The target is a DUF4265 domain-containing protein from Gimesia, possibly a single domain of it. Its site spans several strands with exposed hydrophobic and charged side chains, and an adjoining glutamate-rich helical region.

Target sequence: MRASYFITDCDVTLELIFESVKAVPDRFDIHFDDKIIALEVIKPYGQYEFLKIEEETRAALLEEWYEENEIFELLFNNPLIPGKTRAFYLTFSQLIPASKLLKYVTQSLIANPSVKFVIYDCMNQPVQPTEFLESLLED

Starting binder, a nanobody: DVQLQASGGGSVQAGGSLRLSCVASQNILFIKFMGWYRQVPGSQRERVALIRPDRTRYAGSVEGRFTISRDNAKNSIYLQMNNLKPEDSAVYYCRAGKSESYWGQGTQVTVSS

The predicted pose of the binder on its target:
Amino acid sequence: MRASYFITDCDVTLELIFESVKAVPDRFDIHFDDKIIALEVIKPYGQYEFLKIEEETRAALLEEWYEENEIFELLFNNPLIPGKTRAFYLTFSQLIPASKLLKYVTQSLIANPSVKFVIYDCMNQPVQPTEFLESLLED
Amino acid sequence: DVQLQASGGGSVQAGGSLRLSCVASQNILFIKFMGWYRQVPGSQRERVALIRPDRTRYAGSVEGRFTISRDNAKNSIYLQMNNLKPEDSAVYYCRAGKSESYWGQGTQVTVSS
Repeated sequence: MRASYFITDCDVTLELIFESVKAVPDRFDIHFDDKIIALEVIKPYGQYEFLKIEEETRAALLEEWYEENEIFELLFNNPLIPGKTRAFYLTFSQLIPASKLLKYVTQSLIANPSVKFVIYDCMNQPVQPTEFLESLLED
Repeated sequence: DVQLQASGGGSVQAGGSLRLSCVASQNILFIKFMGWYRQVPGSQRERVALIRPDRTRYAGSVEGRFTISRDNAKNSIYLQMNNLKPEDSAVYYCRAGKSESYWGQGTQVTVSS
């Protein structure tokens, strides 16, 4: 299982993300419950896949072990995005290059001009959205 | 709600090893983080090890000796404890974090000199 951070300007909310991704193709399902967006591949004829999106907050990180340190600066004051930032934690069942849901979400967010973001995938190195999308495989 | 069942505790001589297991009632792919905590009587619970899909973290006192891991097929996490010391003696608890914290029953670890 994999996870990535999508780091956005502070005006991007989970609701805005949902509005950007909710028109899923017929082969996907989507659910939103105020704190979590969940997507699934409908599974009669393929490998099951899920993707979950939730906001990572400063308070939640402090409860989980993290002292305030460099990761807090990356998530909440990222140098590649002007001003304070918000972080969205994407958890997905497929390895990054093969995730159909991650590809769909990335495409959908790129298409929304109100969403400026960068991706931190696995190793704390920033990836621009179009470069990230190009790294994802066709199904 | 997440129900957690911790097991694998026991008695061991200093320098020995134990492996703790924690089985979750939900698919752990839907759980943001899981971890191990421990408590000696009269003290607060302390964090031992945490695991997320993308990273692990350890208390400084156990780093290099303990390893947290996950097995999605068995819906479980593990704590491999090597080179055990008497100060590692405690009740060990499994935790799962979503919007609330869920805790397993403790399992006793006793390390003799």

All structures and binding outcomes here are computed, not measured. Numbering is sequential along each chain. Each step changes binder residues, whose contact partners are target residues, and is compared with the best design so far, the reference.

## Step 1: positions 58 and 95

Tyrosine 58 to glutamine and arginine 95 to proline replace residues that graze target Trp65 and Glu63, respectively. So changed, the binder is predicted to bind far less strongly. No reliable pose emerges; proline may distort the base of CDR3.

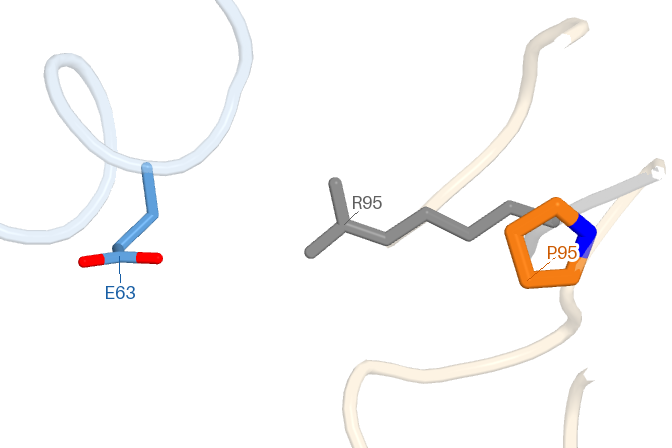
Arginine 95 to proline, overlaid on the reference pose near target Glu63 (old side chain gray, new orange, target blue). The close-ups each come from a single predicted structure, whose polar contacts are dashed; the discussion ignores those that don't recur across predictions.

## Step 2: positions 54 and 55

Aspartate 54 to methionine and arginine 55 to leucine alter CDR2, where Asp54 hydrogen-bonds to target Tyr89, and Arg55 to Tyr5 and Tyr66. The predicted effect on binding is strongly negative. Placement becomes uncertain, perhaps because hydrophobic side chains cannot replace those bonds.

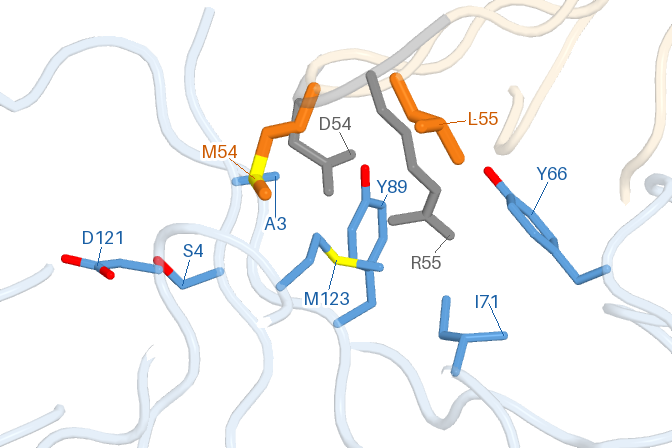
Aspartate 54 to methionine and arginine 55 to leucine, near target Tyr66 and Tyr89.

## Step 3: positions 52 and 57

Arginine 52 to valine accompanies arginine 57 to leucine. Arg52 forms salt bridges with target Glu56 and Glu64; Arg57 lies against Trp65 and Tyr66. Here the pair sharply lowers predicted binding. No dependable pose remains, suggesting that this acidic surface favors positive charge.

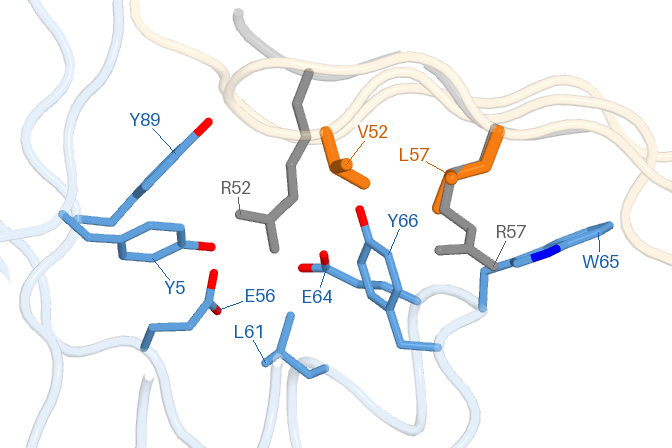
Arginine 52 to valine and arginine 57 to leucine, overlaid near target Glu56, Glu64 and Trp65.

## Step 4: positions 29 and 32

Leucine 29 to phenylalanine and lysine 32 to histidine alter CDR1. Leu29 contacts target Met1 and Phe50; Lys32 contacts Glu54 and Tyr89 and pairs with Glu56. With these changes, the binder is expected to bind more strongly, and becomes the reference.

Phe29 lies along target Phe50, Leu51 and Lys52, with a backbone hydrogen bond to Lys52, while His32 hydrogen-bonds to Glu54 and Glu56. Binder Phe30 moves onto target Ile36 and Ala38. The loop may fit the strands better, through either change or both.

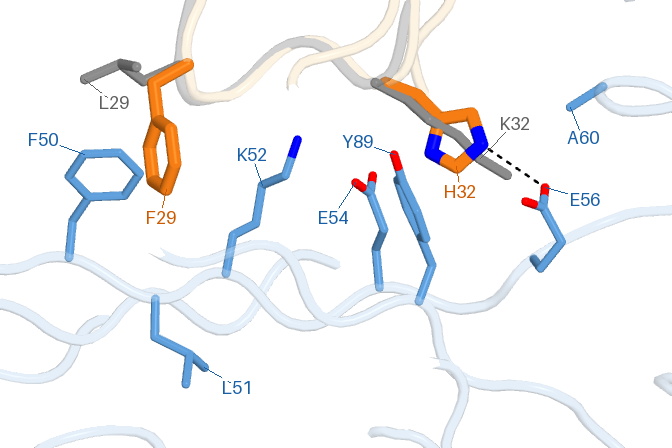
Leucine 29 to phenylalanine and lysine 32 to histidine, overlaid near target Phe50 and Glu54.

## Step 5: positions 50 and 54

Leucine 50 to lysine accompanies aspartate 54 to glutamate. Leu50 rests against target Glu63, Glu64 and Trp65, and Asp54 against Ala3 and Tyr89. The computed effect on binding is strongly negative. The pose is unresolved; despite nearby acids, position 50 may need hydrophobic packing.

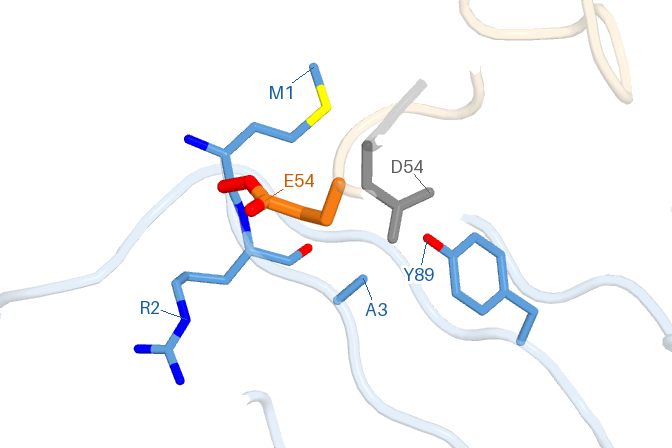
Aspartate 54 to glutamate, near target Ala3 and Tyr89.

## Step 6: positions 33 and 58

Phenylalanine 33 to leucine and tyrosine 58 to phenylalanine replace residues that contact target Glu63 and graze Trp65, respectively. Here the changes greatly lower predicted binding. Leu33 meets Glu64, the binder shifts, and its Phe29 loses target Lys52. The ring at 33 may help position CDR1.

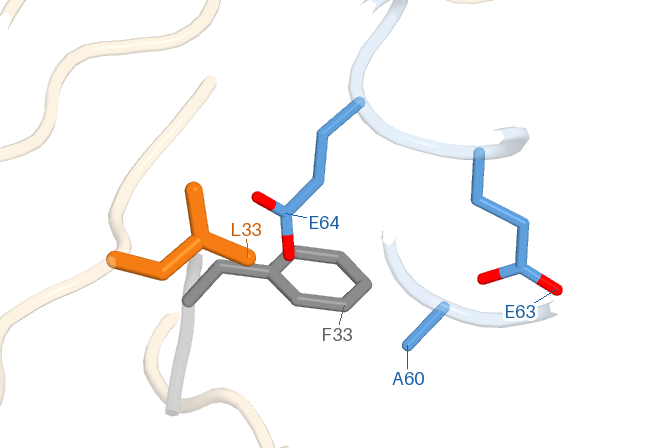
Phenylalanine 33 to leucine, near target Glu63 and Glu64.

## Step 7: positions 57 and 99

Arginine 57 to lysine accompanies serine 99 to alanine. Arg57 hydrogen-bonds to the target's Glu64 backbone, and Ser99 to Asp34. This variant is predicted to bind less strongly. Lys57 rests against Trp65 and Tyr66, but both hydrogen bonds disappear, a plausible cause.

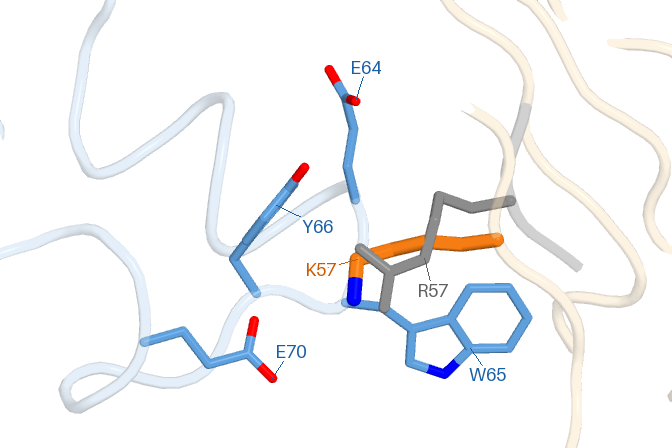
Arginine 57 to lysine, near target Glu64, Trp65 and Tyr66.

## Step 8: positions 32 and 54

Histidine 32 to valine accompanies aspartate 54 to leucine. His32 hydrogen-bonds to target Glu54 and Glu56, and Asp54 to Tyr89. The modelled effect on binding is strongly negative. No credible pose results, possibly because valine offers the glutamates no polar partner.

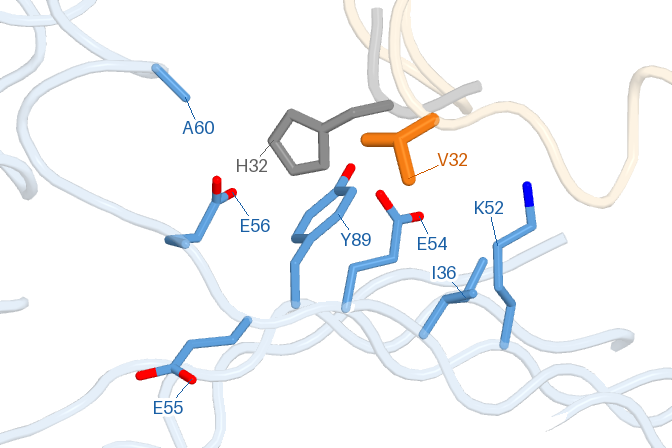
Histidine 32 to valine, near target Glu54 and Glu56.

## Step 9: positions 32, 99 and 101

The changes are histidine 32 to lysine, serine 99 to asparagine and serine 101 to alanine. His32 bonds to target Glu54 and Glu56, and Ser99 to Asp34; Ser101 lacks a lasting partner. Here predicted binding falls sharply. Lys32 still touches Glu54 and Tyr89, but those hydrogen bonds vanish, as does binder Phe29's bond to Lys52, probably loosening the interface.

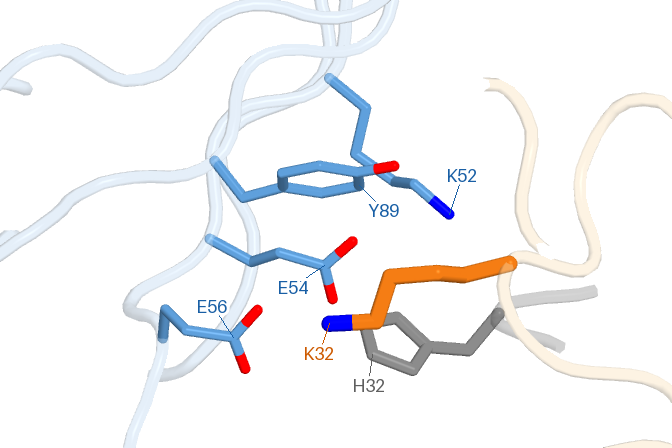
Histidine 32 to lysine, overlaid near target Glu54 and Glu56.

## Step 10: positions 29, 30 and 54

Phenylalanine 29 to leucine, phenylalanine 30 to leucine and aspartate 54 to glutamine alter contacts with target Phe50, Ile36 and Tyr89, respectively. So changed, the binder is expected to bind far less strongly. It cannot be placed reliably; the leucines may cover the strands less well.

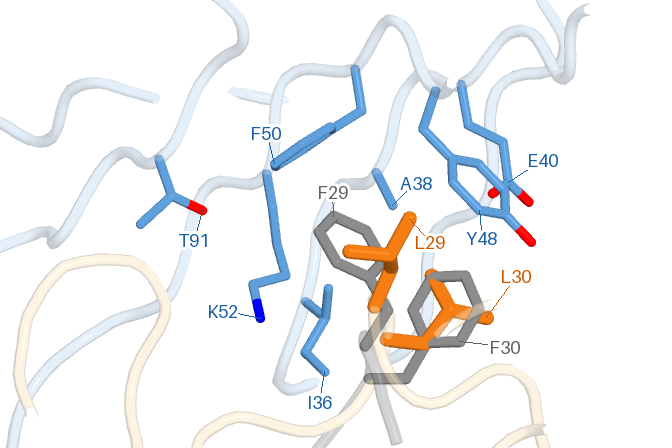
Phenylalanines 29 and 30 to leucine, near target Ile36 and Phe50.

## Step 11: positions 30, 32 and 53

Phenylalanine 30 to leucine, histidine 32 to lysine and proline 53 to glycine replace partners of target Ile36, Glu54 and Met1, respectively. The predicted effect on binding is strongly negative. All three new residues make only glancing contacts, and glycine may leave CDR2 too flexible.

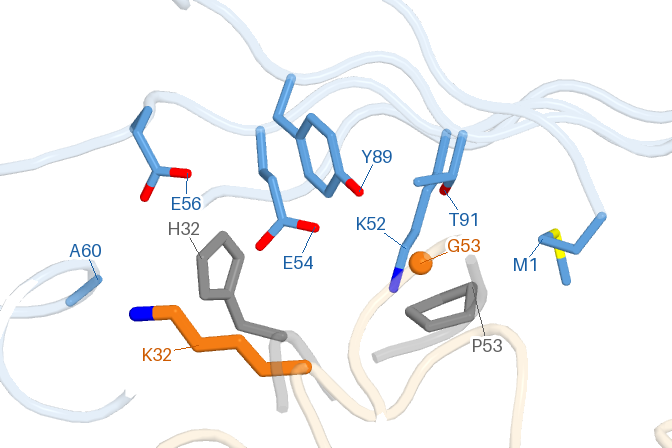
Histidine 32 to lysine and proline 53 to glycine, near target Glu54 and Met1.

## Step 12: positions 29, 31 and 57

The changes are phenylalanine 29 to aspartate, isoleucine 31 to tryptophan and arginine 57 to aspartate. Phe29 covers target Phe50, Ile31 grazes Lys52, and Arg57 contacts Glu64 and Trp65. Here computed binding drops steeply. The binder shifts, with Asp29 and Trp31 making little contact and Asp57 retaining Trp65. Aspartate probably suits neither the hydrophobic patch nor the acidic region.

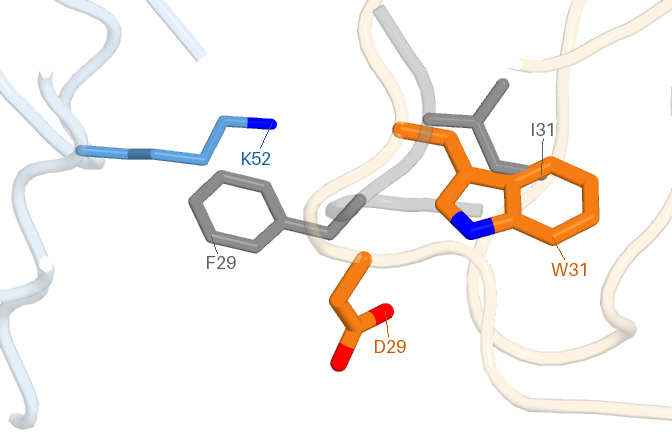
Phenylalanine 29 to aspartate and isoleucine 31 to tryptophan, overlaid near target Lys52.

## Step 13: positions 28, 29 and 97

The changes are isoleucine 28 to leucine, phenylalanine 29 to isoleucine and glycine 97 to leucine. Only Phe29 has steady contacts, along target Phe50 through Lys52. This variant is predicted to bind more strongly, and becomes the reference.

Ile29 keeps Phe50 and the Lys52 backbone bond while adding Ala38 and Glu40; both leucines touch the target lightly. Binder Asn27 gains a hydrogen bond to Glu40, and binder Arg52 a salt bridge to Glu54. Branched isoleucine may fit the strands better, although its contribution is not isolated.

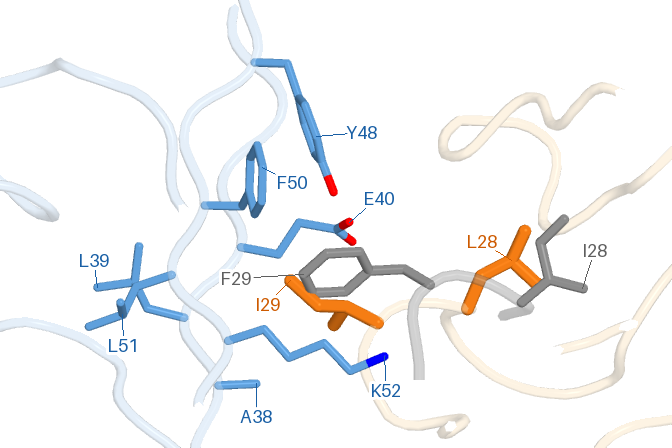
Isoleucine 28 to leucine and phenylalanine 29 to isoleucine, near target Ala38, Phe50 and Lys52.

## Step 14: positions 54 and 59

Aspartate 54 to tyrosine and alanine 59 to leucine replace partners of target Tyr89 and Trp65, respectively. The predicted effect on binding is roughly neutral, and the reference stands. Leu59 grazes Tyr66. Tyr54 contacts Arg2, Phe50 and Thr91 and hydrogen-bonds to the Phe92 backbone, perhaps offsetting the lost Tyr89 bond.

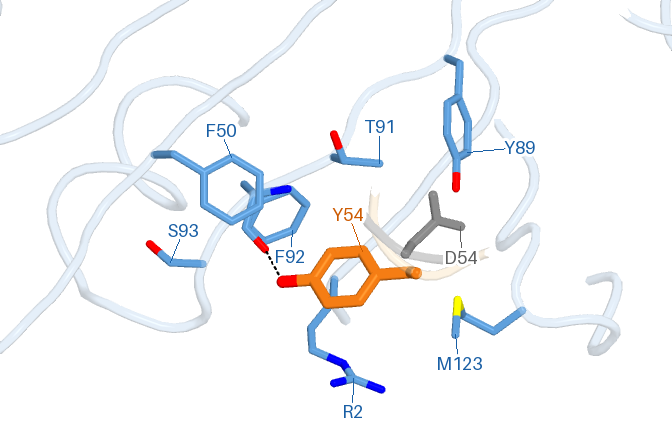
Aspartate 54 to tyrosine, near target Phe50, Thr91 and Phe92.

## Step 15: positions 29, 30 and 32

The changes are isoleucine 29 to leucine, phenylalanine 30 to leucine and histidine 32 to lysine. Ile29 and Phe30 share target Ala38; His32 bonds to Glu54. Here the combination lowers predicted binding. Lys32 forms salt bridges with Glu54 and Glu56, but both leucines pack less extensively, which may outweigh that gain.

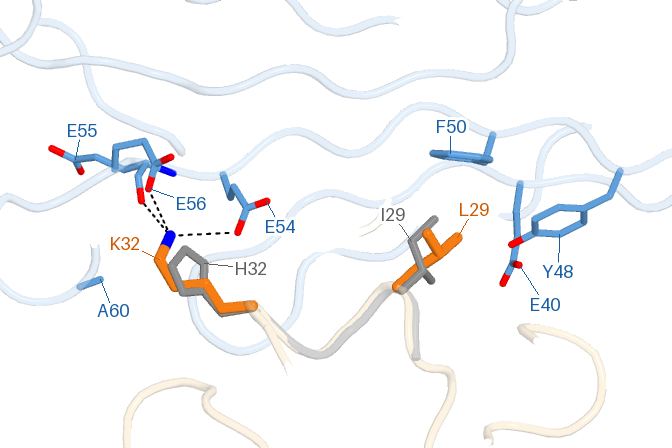
Isoleucine 29 to leucine and histidine 32 to lysine, near target Phe50, Glu54 and Glu56.

## Step 16: positions 31, 58 and 59

The changes are isoleucine 31 to proline, tyrosine 58 to histidine and alanine 59 to glycine. Ile31 makes a backbone hydrogen bond to target Lys52; Tyr58 grazes Trp65, and Ala59 rests against it. The variant is expected to bind far less strongly. Its pose is uncertain, perhaps because proline distorts CDR1.

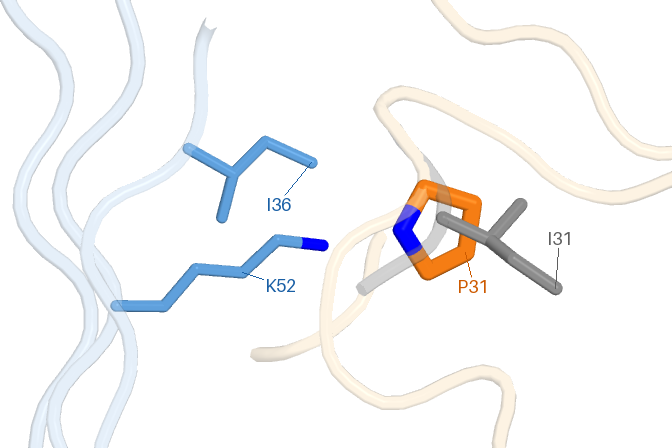
Isoleucine 31 to proline, overlaid near target Ile36 and Lys52.

## Step 17: positions 29, 54 and 99

Isoleucine 29 to valine, aspartate 54 to serine and serine 99 to glutamine replace partners of target Phe50, Tyr89 and Asp34, respectively. The computed effect on binding is negative. Val29 and Ser54 keep their hydrogen bonds but pack less, and Gln99 loses the Asp34 bond; each loss may contribute.

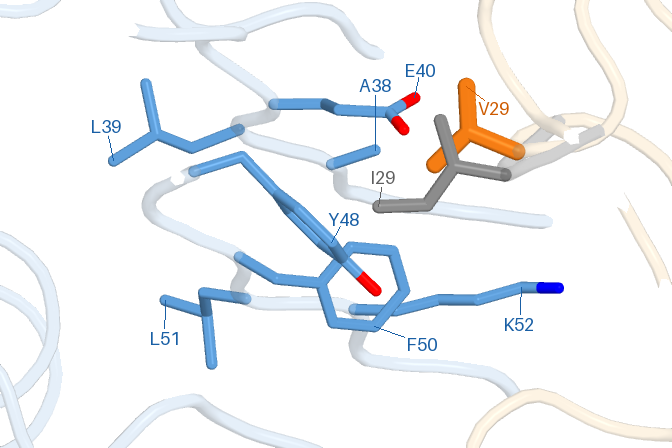
Isoleucine 29 to valine, near target Ala38 and Phe50.

## Step 18: positions 27 and 30

Asparagine 27 to arginine accompanies phenylalanine 30 to valine. Asn27 hydrogen-bonds to target Glu40; Phe30 contacts His31 and Ala38. Here the pair keeps predicted binding about steady, and the reference stands. Arg27 forms salt bridges with target Asp29 and Glu40, possibly compensating for Val30 retaining only His31.

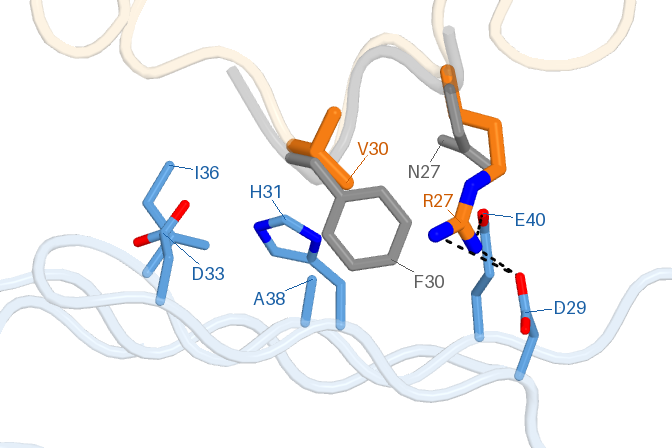
Asparagine 27 to arginine and phenylalanine 30 to valine, near target Asp29, His31 and Glu40.

## What the predictions favor

The best design, from step 13, carries Leu28, Ile29, His32 and Leu97. It is predicted to bind far more strongly than the starting binder, with moderate confidence in its interface.

Final sequence: DVQLQASGGGSVQAGGSLRLSCVASQNLIFIHFMGWYRQVPGSQRERVALIRPDRTRYAGSVEGRFTISRDNAKNSIYLQMNNLKPEDSAVYYCRALKSESYWGQGTQVTVSS

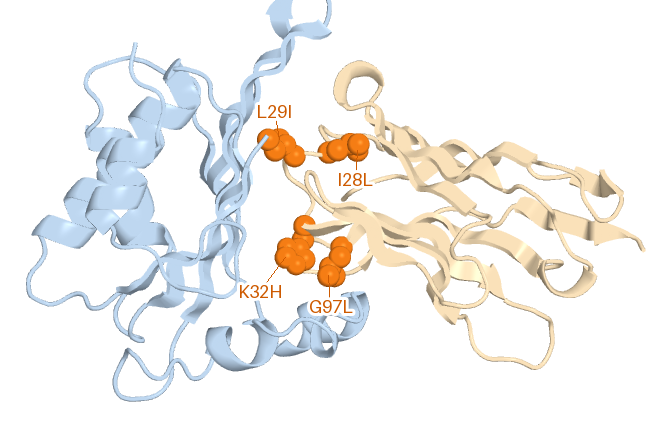
The final complex, with the target pale blue, the binder pale orange and changed side chains as orange spheres.

Against the strands, the predictions favor hydrophobic CDR1 residues: Ile29 on target Ala38 and Phe50, and Phe30 on His31 and Ala38, alongside backbone bonds to Lys52. At 32 they favor histidine, facing target Glu54.

In the acidic region they favor binder arginines 52, 55 and 57, with Phe33 and Leu50 packing around target Glu64. Binder Ser99 supplies a hydrogen bond to Asp34, and position 54 accommodates aspartate or, alongside Leu59, tyrosine.

Because the changes come in groups, individual preferences remain inferences. The predictions argue against replacing the CDR2 arginines, restoring lysine at 32, placing charge at 29 or 50, introducing proline at 31 or 95, and thinning CDR1 packing without a compensating contact.